The target is a HEAT repeat domain-containing protein from Streptomyces.

Target sequence: MGLTVRVERRIAEDFPGREGEVVGDLLTELVNHLTDRGDQEDKERIAAATLLCGQGRVDRLLDAVQLAKEDWRDVLVGAGLADAGWRERLEADFGPAASSG

Starting antibody Fv, numbered sequentially along each chain: VH: EVQLQESGPSLVKPSQTLSLTCSVTGDSMTISLWSWIRKFPGNKLEYMGYIVSKGRTSYHPSLKSRISITRDTSKNQHYLQLSSVTTEDTATYYCANYPIGYWGEGTLVTVSA VL: DIVLTQSPATLSVTPGDSVSLSCRASQSIDDGLHWYQQKSHESPRLLIKYASELMSGIPSRFSGSGSGTDFTLSINSVETEDFGMYFCQQRPSLLSTFGGGTKLEIK

Backbone model:
């Protein structure tokens, strides 16, 4: 199970090179642990929120990963992705999904 | 809560390989940089490197030719190997997880003929 | 490479004194400076993250300030349990560096 294309693109923008590879590994581990019964939309939402809480900074990103592990709803609140309009906000920050369904 | 404990020999001869084990117990779902840090006589700390659970590593540039960090996720252990040691590698070695800040108790390794 | 320079190397004080410890970065690191305490025979303990955010369970006599290159850890009214080593740390990448440390000792 992997990250979506728009999440991977944002990782590369925020964390070029080796750091982005490590961030991708950490976010993949995070969503795989959190969503045994969740759908891919929930996994993308949590990963995106964690990236936004990271603010393009490695130390903030590491903190956001741990917060998401403790309670993923807290990163949704922190990133502004907890409310009903979250899909529109996700598209505004990350662009449209690669293949709309 | 995560607990970390270092183990391995306390005395290593120059030119040999220093090998240490970090055993991690507690919450196995911790997502982290599984790290090694050392403290020299004189209290200088050096972050040696890390491994993520997927196996990706990164090392301090001054150690890159001599260091290897590996992990066995089934045993919840990560390992340090430092080759071609000299007396300047004498230090207390800690394993740690970042960013939560849990550290092992540390183990003194003396490099002496 | 970002170098963290801590000063002074040693502070000798009497309990009840207030003190400030300095950490200077060779380049701007915004607020990305973290402070650790290490008492004798203990592992390091995170006190403050992001220059000024006090960790849960740390006494309020500890505070941090600064941004950019100049950072300060302050202890208001030092207690006997506060003696030990203090290290600053920065993480501009996934590999971090530490300052050389300040020893806080009883006068």
């Amino acid at each position: 199970m992997g990250l979506t294309v728009r999440v991977e693109r944002r990782i590369a923008e925020d964390f070029p090179g080796r750091e982005g590879e490590v961030v991708g590994d950490l976010l993949t581990e995070l969503v795989n642990h959190l969503t045994d019964r969740g759908d891919q939309e929930d996994k993308e939402r949590i990963a995106a929120a964690t990236l936004l809480c990271g603010q393009g900074r490695v130390d903030r990103l590491l903190d956001a990963v741990q917060l998401a592990k403790e309670d993923w709803r807290d990163v949704l609140v922190g990133a502004g992705l907890a409310d009903a309009g979250w899909r529109e906000r996700l598209e505004a920050d990350f662009g449209p999904a690669a293949s709309s369904g | 809560e995560v607990q970390l404990q270092e183990s391995g020999p306390s005395l290593v001869k120059p030119s040999q390989t220093l090998s240490l084990t970090c055993s991690v117990t507690g919450d196995s779902m911790t997502i982290s940089l599984w790290s090694w840090i050392r403290k020299f006589p004189g209290n200088k700390l050096e972050y040696m490197g890390y491994i993520v659970s997927k196996g990706r590593t990164s090392y301090h540039p001054s150690l890159k030719s001599r260091i290897s960090i590996t992990r066995d996720t089934s045993k919840n252990q990560h390992y340090l190997q430092l080759s071609s040691v000299t007396t300047e590698d004498t230090a207390t070695y800690y394993c740690a997880n970042y960013p939560i800040g849990y550290w092992g108790e540390g183990t003194l390794v003396t490099v002496s003929a | 490479d970002i170098v963290l320079t801590q000063s002074p190397a040693t502070l000798s004080v009497t309990p009840g004194d207030s003190v400030s410890l300095s950490c200077r970065a060779s380049q701007s690191i915004d607020d990305g400076l973290h402070w650790y305490q290490q008492k004798s025979h203990e592992s390091p303990r995170l006190l403050i993250k992001y220059a000024s955010e006090l960790m849960s369970g740390i006494p309020s006599r500890f505070s941090g300030s600064g941004s950019g290159t100049d950072f300060t850890l302050s202890i208001n009214s030092v207690e006997t349990e506060d003696f030990g080593m203090y290290f600053c740390q920065q993480r501009p990448s996934l590999l971090s560096t530490f300052g050389g440390g300040t020893k806080l000792e009883i006068k």

All structures and binding outcomes described here are computational predictions, and none has been measured.

The first candidate introduces heavy S32D/L33N and light G32R into the starting design, which serves as the template until a candidate improves on it. Heavy L33 packs against target L62, while heavy S32 grazes target L26 and light G32 grazes target R57 and D59. The combination is predicted to be strongly deleterious. Both new heavy residues hydrogen-bond to target E29, but the L62 packing is lost and D32 sits beside a like charge. Light R32 pairs with target D59 while approaching target R57. Lost hydrophobic contact and charge repulsion probably outweigh the new bonds.

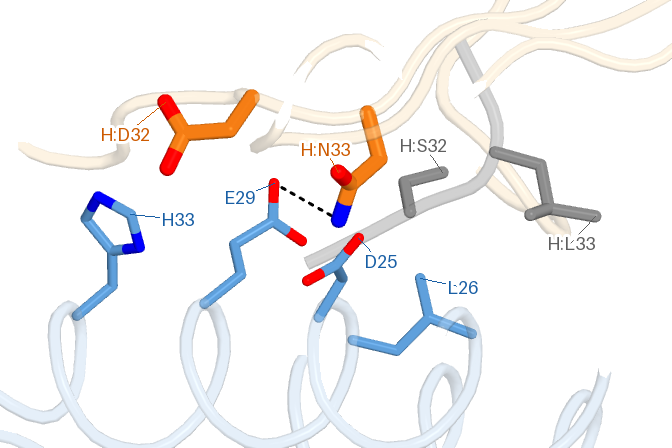
Heavy L33N/S32D near target D25, L26, E29 and H33, with the old binder laid onto the new pose (old side chains gray, new ones orange, target residues blue). In every panel, a dashed line is a polar contact in that particular model; the text follows the consensus of the predictions, so the two can differ.

The next candidate carries heavy T30S/S53N/S58D and light G32S. Heavy S53 hydrogen-bonds to target E29, heavy S58 has no steady partner, and the other two residues only brush the target. This design is expected to be a stronger binder and becomes the template. Light S32 hydrogen-bonds to target R57 and D59, and heavy N53 keeps the bond to E29 while adding packing. Heavy S30 and D58 remain peripheral. A small hydroxyl can serve a basic and an acidic neighbor alike, which may contribute, although no replacement is tested alone.

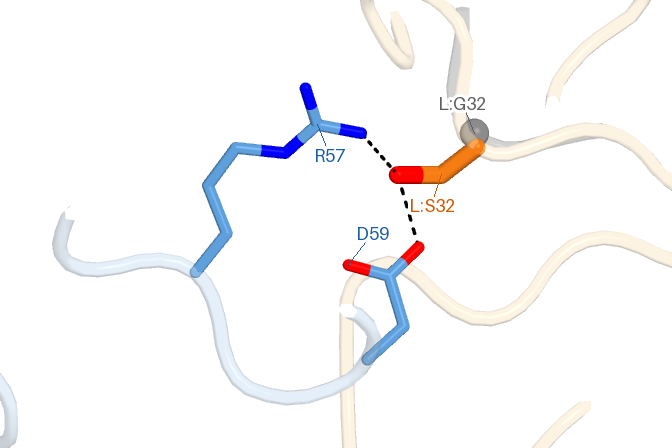
Light G32S with target R57 and D59.

Heavy R56I is combined with light R91Y/S93A/L94V. Heavy R56 lies along target R18, E21 and V22 and forms salt bridges with E21 and D25. Light R91 rests on target D59, S93 is marginal, and L94 covers target E19, V22 and V58. The changes are predicted to destabilize the complex. Heavy I56 retains packing on E21 and V22 but cannot form salt bridges. Light Y91 extends to target V58 and L62, while A93 and V94 pack only on E19. The missing charge at heavy 56 is a plausible cause.

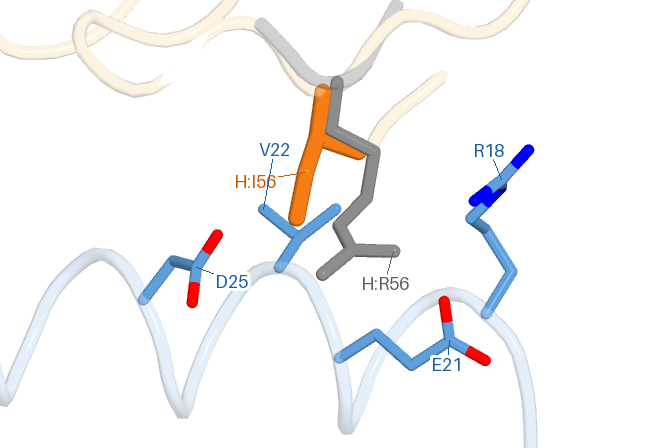
Heavy R56I with target R18, E21, V22 and D25.

Heavy D27T/R56Y/D58Y and light S32W replace the salt bridges from heavy D27 to target K69 and from R56 to target E21 and D25, a faint contact with target R18, and the serine's bonds to target R57 and D59. A much weaker binder is expected. The model finds no reliable binding arrangement, so new contacts cannot be assigned. Exchanging several polar partners for bulky aromatics may compromise both charge pairing and fit.

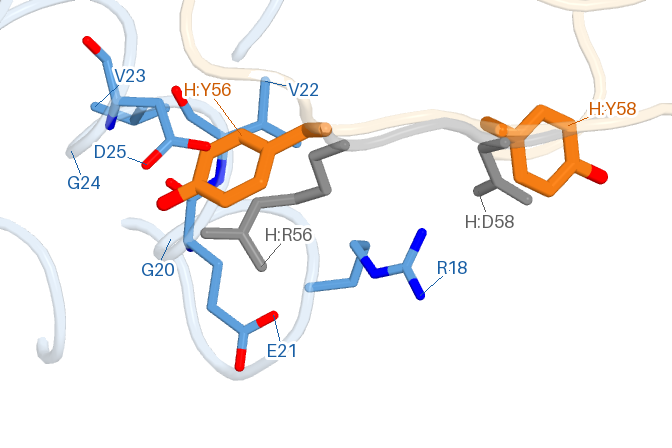
Heavy R56Y/D58Y laid onto the earlier design's pose, beside target R18 and the stretch from G20 to D25.

In heavy V52P/Y98D with light R91K, the outgoing valine skims target V22, D25 and L26, the tyrosine packs on target L62, and the arginine packs on target D59. The set is predicted to be deleterious. Light K91 preserves its contact, but heavy D98 hardly reaches L62 and P52 only grazes target R18. Withdrawing nonpolar side chains from the target's exposed leucines and valine is the likely cost.

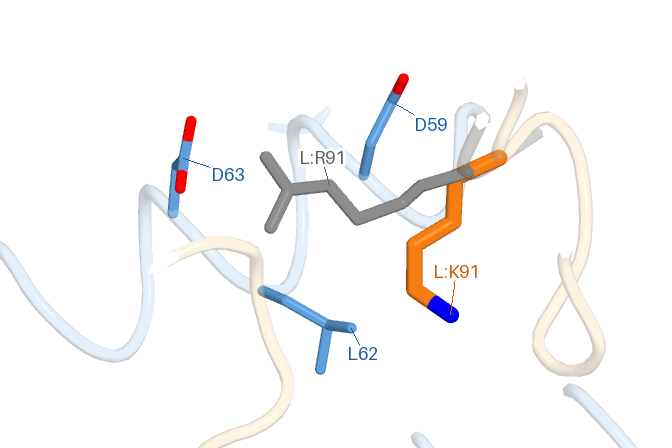
Light R91K with target D59, L62 and D63.

Heavy Y50I/R56Q and light D30L alter a tyrosine resting on target V22, the arginine paired with target E21 and D25, and an aspartate at the fringe of target R57. This candidate is expected to bind more weakly than the template. Heavy I50 has no persistent contact, Q56 packs on and hydrogen-bonds to D25, and light L30 leans on R57. Both heavy positions leave V22, and a neutral amide seems a poor substitute for the salt bridges.

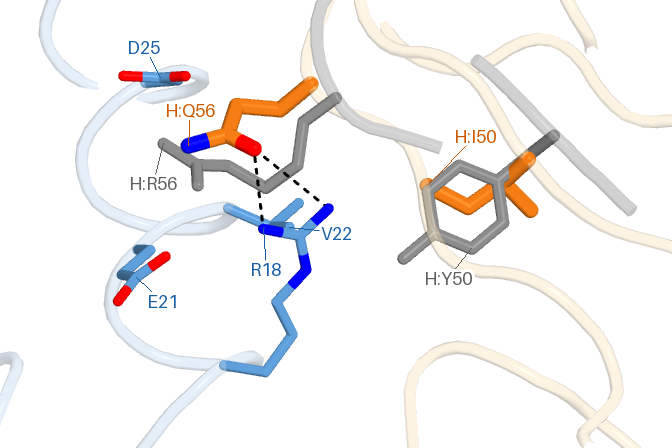
Heavy R56Q/Y50I with target R18, E21, V22 and D25.

The following candidate combines heavy S30Y/N53R with light D30K/Y50S. Heavy N53 bonds to target E29, and light Y50 packs on and hydrogen-bonds to target D59, R60 and D63. Residue 30 of each chain makes little contact. The net effect is predicted to be neutral. Heavy R53 forms a salt bridge with E29, and heavy Y30 stays peripheral. Light S50 bonds only to R60, and light K30 lies against the like-charged target R57. The new ion pair may offset the light-chain losses.

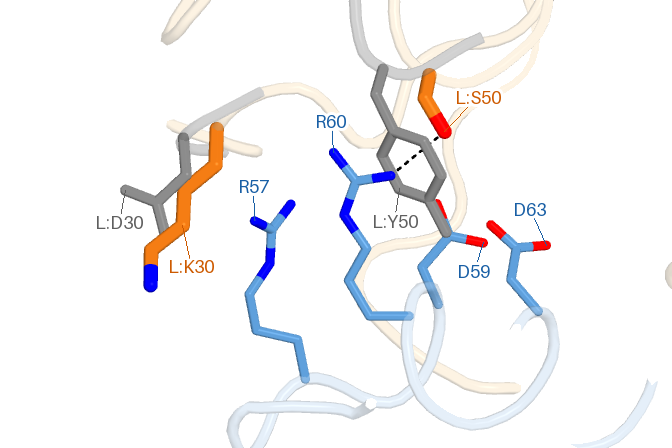
Light Y50S/D30K with target R57, D59, R60 and D63.

Heavy I31M/R56N/D58W/P99Q changes the heavy chain alone. I31 packs among target E29, L30, H33 and K69, R56 pairs with target E21 and D25, D58 lies near target R18, and P99 rests on target L62. The prediction is a destabilized complex. M31 and Q99 largely preserve the earlier packing, and W58 settles against R18, but N56 offers only a hydrogen bond to D25. Suspicion again falls on the loss of the arginine.

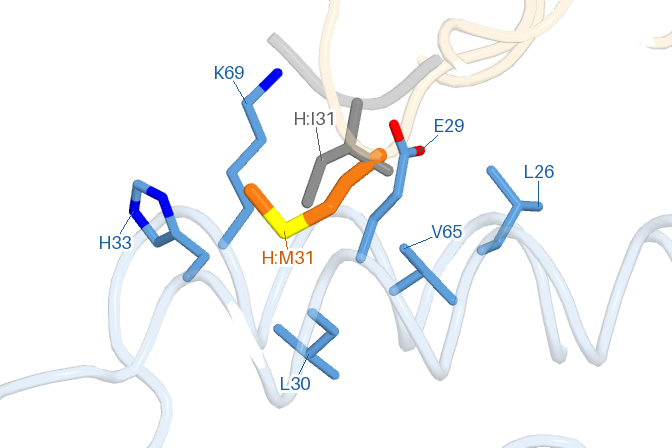
Heavy I31M with target L26, E29, L30, H33, V65 and K69.

Light R91E/S93N/L94F acts on residues that respectively pack on target D59, brush target E19 and V58, and cover target E19, V22 and V58. No appreciable change in binding is predicted. F94 spreads further, onto target V23, L26 and L62, while N93 packs on E19 and E91 stays against D59 despite the charge reversal. The hydrophobic patch appears to accept a larger group, though any gain may be canceled by lost heavy-chain contacts with target E29 and K69.

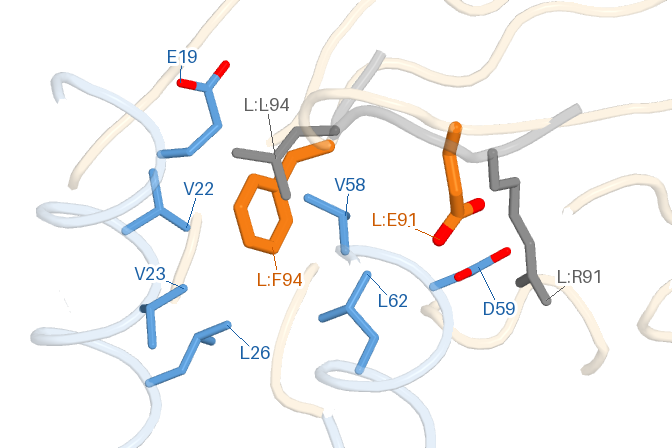
Light L94F/R91E with target E19, V22, V23, L26, V58, D59 and L62.

Heavy P99R is paired with light D31E/S93D. The proline packs on target L62, light D31 forms salt bridges with target R57 and R60, and S93 lies near target E19. These replacements are predicted to be deleterious. Light E31 keeps both bridges, but D93 brings a negative charge toward E19. Heavy R99 packs on target Q66 instead of L62, which heavy L33 also leaves. Repulsion and the loss of cover over L62 could each contribute.

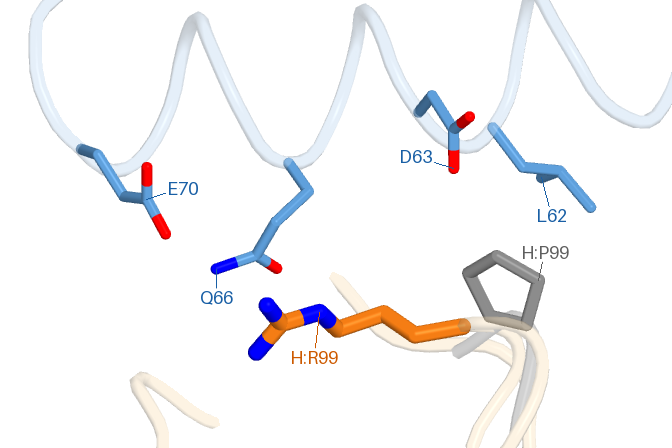
Heavy P99R with target L62, D63, Q66 and E70.

Heavy D58R and light P92N/S93V involve residues with only glancing contacts, the first with target R18 and the others with target E19 and V58. The candidate is expected to bind about as well as the template. Heavy R58 packs against R18 despite their shared charge, and both light residues remain marginal. These positions probably lie far enough toward the rim to tolerate varied chemistry.

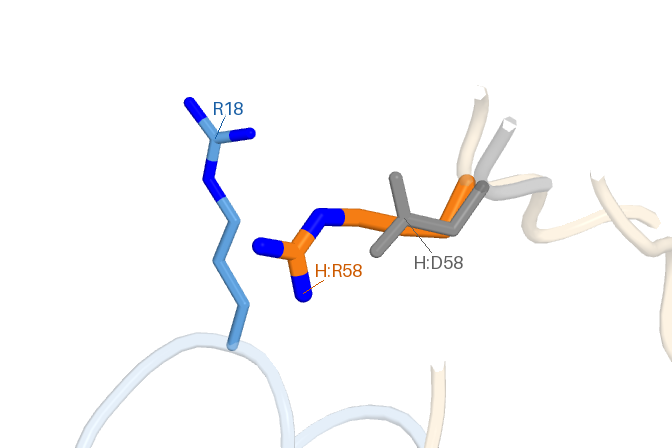
Heavy D58R with target R18.

Heavy D27L/R56K with light P92R replaces the partner of target K69, the partner of target E21 and D25, and a proline near target E19 and V58. The predicted effect is neutral. Heavy K56 packs on E21 and D25 and keeps the salt bridge to D25, while L27 scarcely reaches K69 and light R92 approaches target R57. The D27 bridge thus appears dispensable, and a retained positive charge at heavy 56 may suffice in this context.

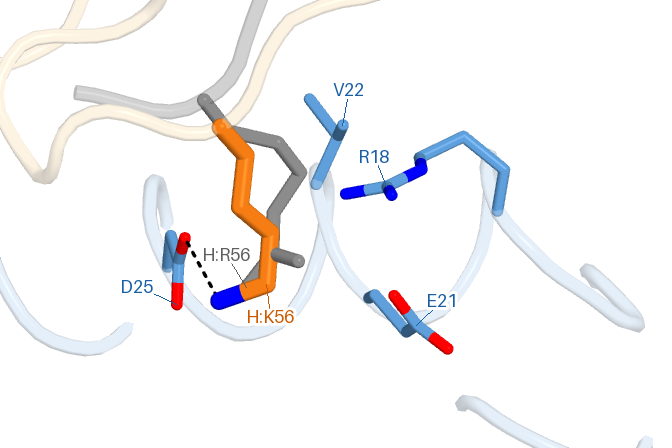
Heavy R56K with target R18, E21, V22 and D25.

Another candidate carries heavy M29I/Y98W and light S32Y/S96L. Heavy M29 packs on target H33, L34 and K69, and Y98 on target L62. Light S32 bonds to target R57 and D59, whereas S96 has no regular partner. Weaker binding is expected. Heavy I29 packs only on H33, W98 stays on L62, and light L96 finds no partner either. Light Y32 rests on R57 without the serine's hydrogen bonds, and neighboring D31 loses its bridge to target R60. Together with the arginine and tryptophan variants, this suggests that light 32 suits a small residue.

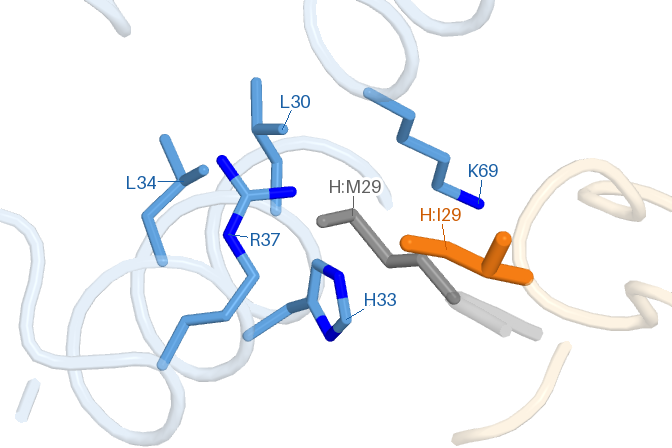
Heavy M29I with target L30, H33, L34, R37 and K69.

Heavy S30M/I31L/T57N is combined with light L94V. Heavy S30 skims target E29, I31 packs on target E29, L30, H33 and K69, and T57 makes a backbone hydrogen bond with target R18. Light L94 covers target E19, V22 and V58. The combination is predicted to be neutral. Heavy M30 and L31 share the former isoleucine contacts, N57 loses the bond, and light V94 still covers V22 and V58. Nonpolar contact seems to be redistributed with little net change.

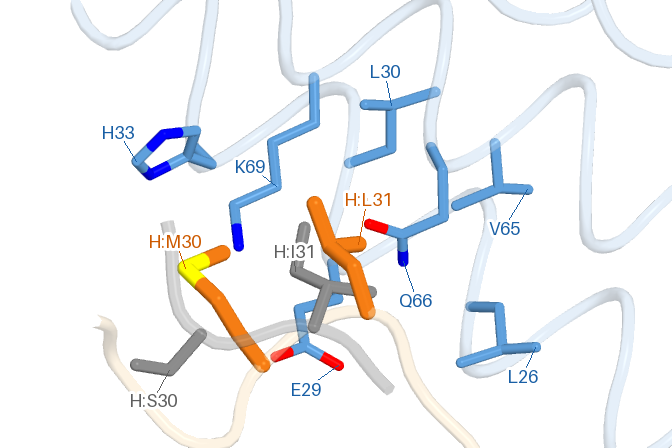
Heavy I31L/S30M with target L26, E29, L30, H33, V65, Q66 and K69.

In heavy K54Y/R56K with light L94R, the outgoing lysine lies on target D25, the arginine pairs with target E21 and D25, and the leucine covers target E19, V22 and V58. The complex is predicted to be greatly destabilized. Heavy Y54 packs on target D25, T28 and E29 and bonds to target N32, while K56 keeps the D25 bridge. Light R94 lies on target R18 and E19, leaving both valines. Since R56K was tolerated earlier, the likelier causes are lost hydrophobic packing at light 94 and lost charge at heavy 54.

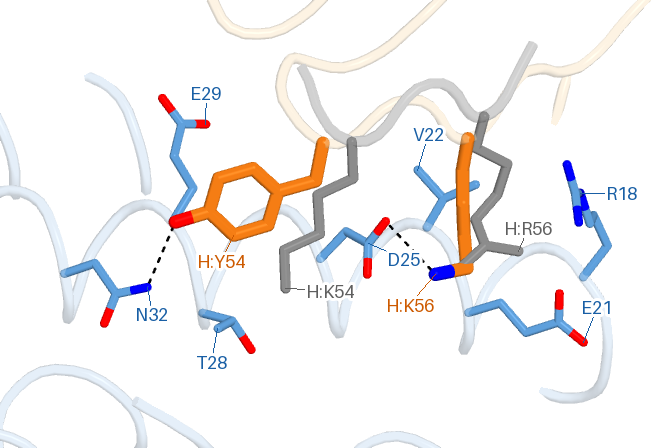
Heavy R56K/K54Y with target R18, E21, V22, D25, T28, E29 and N32.

Heavy M29R/V52L/P99Q alters the methionine on target H33, L34 and K69, the valine just short of target V22 and L26, and the proline on target L62. The set is predicted to be beneficial and is carried forward as the template. L52 now packs on V22 and L26. Q99 stays on L62 and hydrogen-bonds to its backbone and to target Q66. R29 makes little contact, and heavy D27 and I31 relinquish contacts nearby. Better hydrophobic filling and the new bonds probably outweigh these losses, although P99Q formed no such bonds in the earlier candidate that contained it.

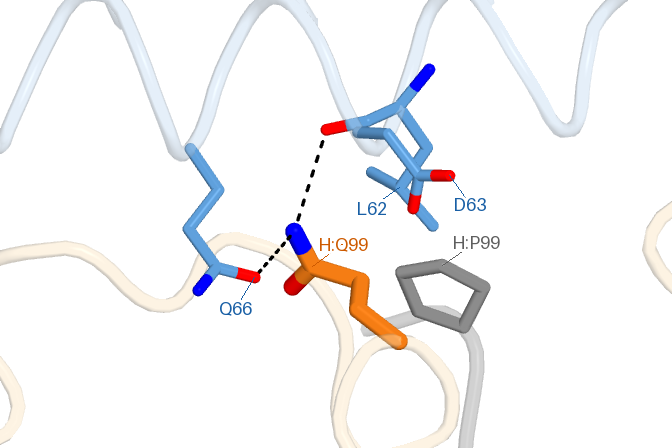
Heavy P99Q with target L62, D63 and Q66.

On this template, heavy S30L/R56K and light D31P replace a serine against target E70, the arginine paired with target E21 and D25, and the aspartate paired with target R57 and R60. The candidate is expected to be a weaker binder. Heavy L30 shifts to target Q66 and K69, and K56 bridges only to D25. Light P31 forms no salt bridge, and adjacent S32 loses its bond to R57. Leaving the two target arginines without this acidic partner is the most plausible cause.

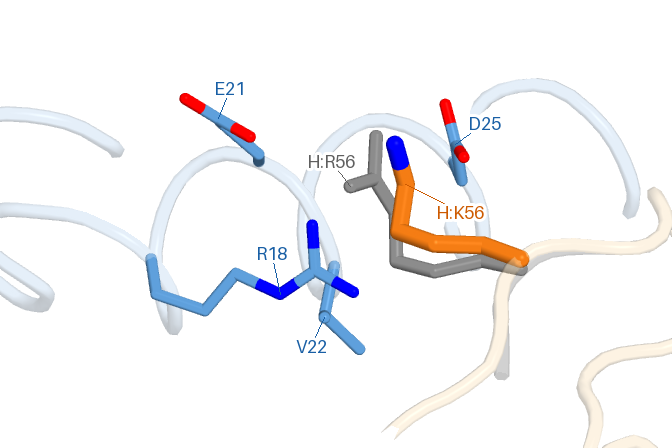
Heavy R56K with target R18, E21, V22 and D25.

Heavy I31L/I100V and light D31E affect isoleucines that graze target K69 and Q66, respectively, and the aspartate paired with target R57 and R60. These replacements are predicted to be neutral. Heavy L31 packs on Q66, V100 stays marginal, and light E31 retains both salt bridges. Charge appears to matter more than length at light 31.

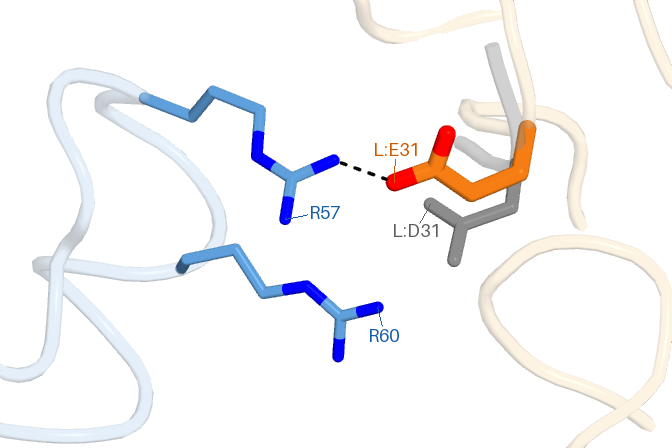
Light D31E with target R57 and R60.

The best design overall carries heavy M29R/T30S/V52L/S53N/S58D/P99Q and light G32S. It has a confidently modelled interface and is expected to be a much stronger binder than the starting design.

Final sequence: VH: EVQLQESGPSLVKPSQTLSLTCSVTGDSRSISLWSWIRKFPGNKLEYMGYILNKGRTDYHPSLKSRISITRDTSKNQHYLQLSSVTTEDTATYYCANYQIGYWGEGTLVTVSA VL: DIVLTQSPATLSVTPGDSVSLSCRASQSIDDSLHWYQQKSHESPRLLIKYASELMSGIPSRFSGSGSGTDFTLSINSVETEDFGMYFCQQRPSLLSTFGGGTKLEIK

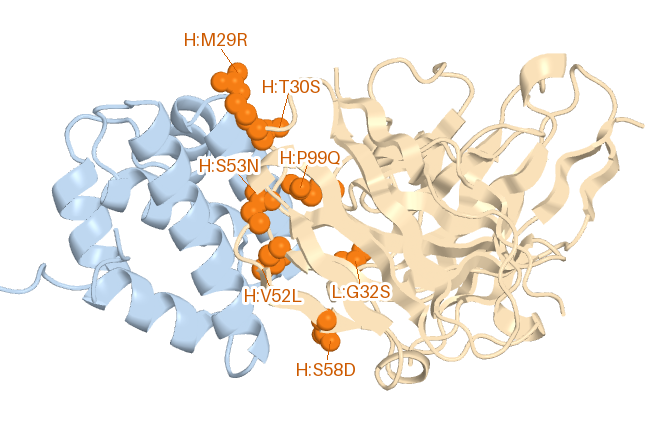
The final complex, with the target pale blue, the binder pale orange and side chains that differ from the start shown as orange spheres.

The predictions favor a binder that covers the target's exposed hydrophobic residues and matches the charges around them. Target V22, L26, V58 and L62 call for nonpolar contact, supplied by leucines at heavy 33, heavy 52 and light 94, with valine or phenylalanine tolerated at light 94. Glutamine at heavy 99 can cover target L62 while bonding to target Q66. Target E21 and D25 favor a positive residue at heavy 56, preferably arginine, and target E29 accepts asparagine or arginine at heavy 53. Target R57 and R60 favor aspartate or glutamate at light 31, beside a small hydrogen-bonding residue at light 32 that also reaches target D59.

The features to avoid, all inferred from combined replacements, are an uncharged residue at heavy 56 or light 31, bulk at light 32, a polar or charged residue at heavy 33 or light 94, and added acids beside target E19 or E29. Heavy 27, 30 and 58 and light 92 appear more permissive.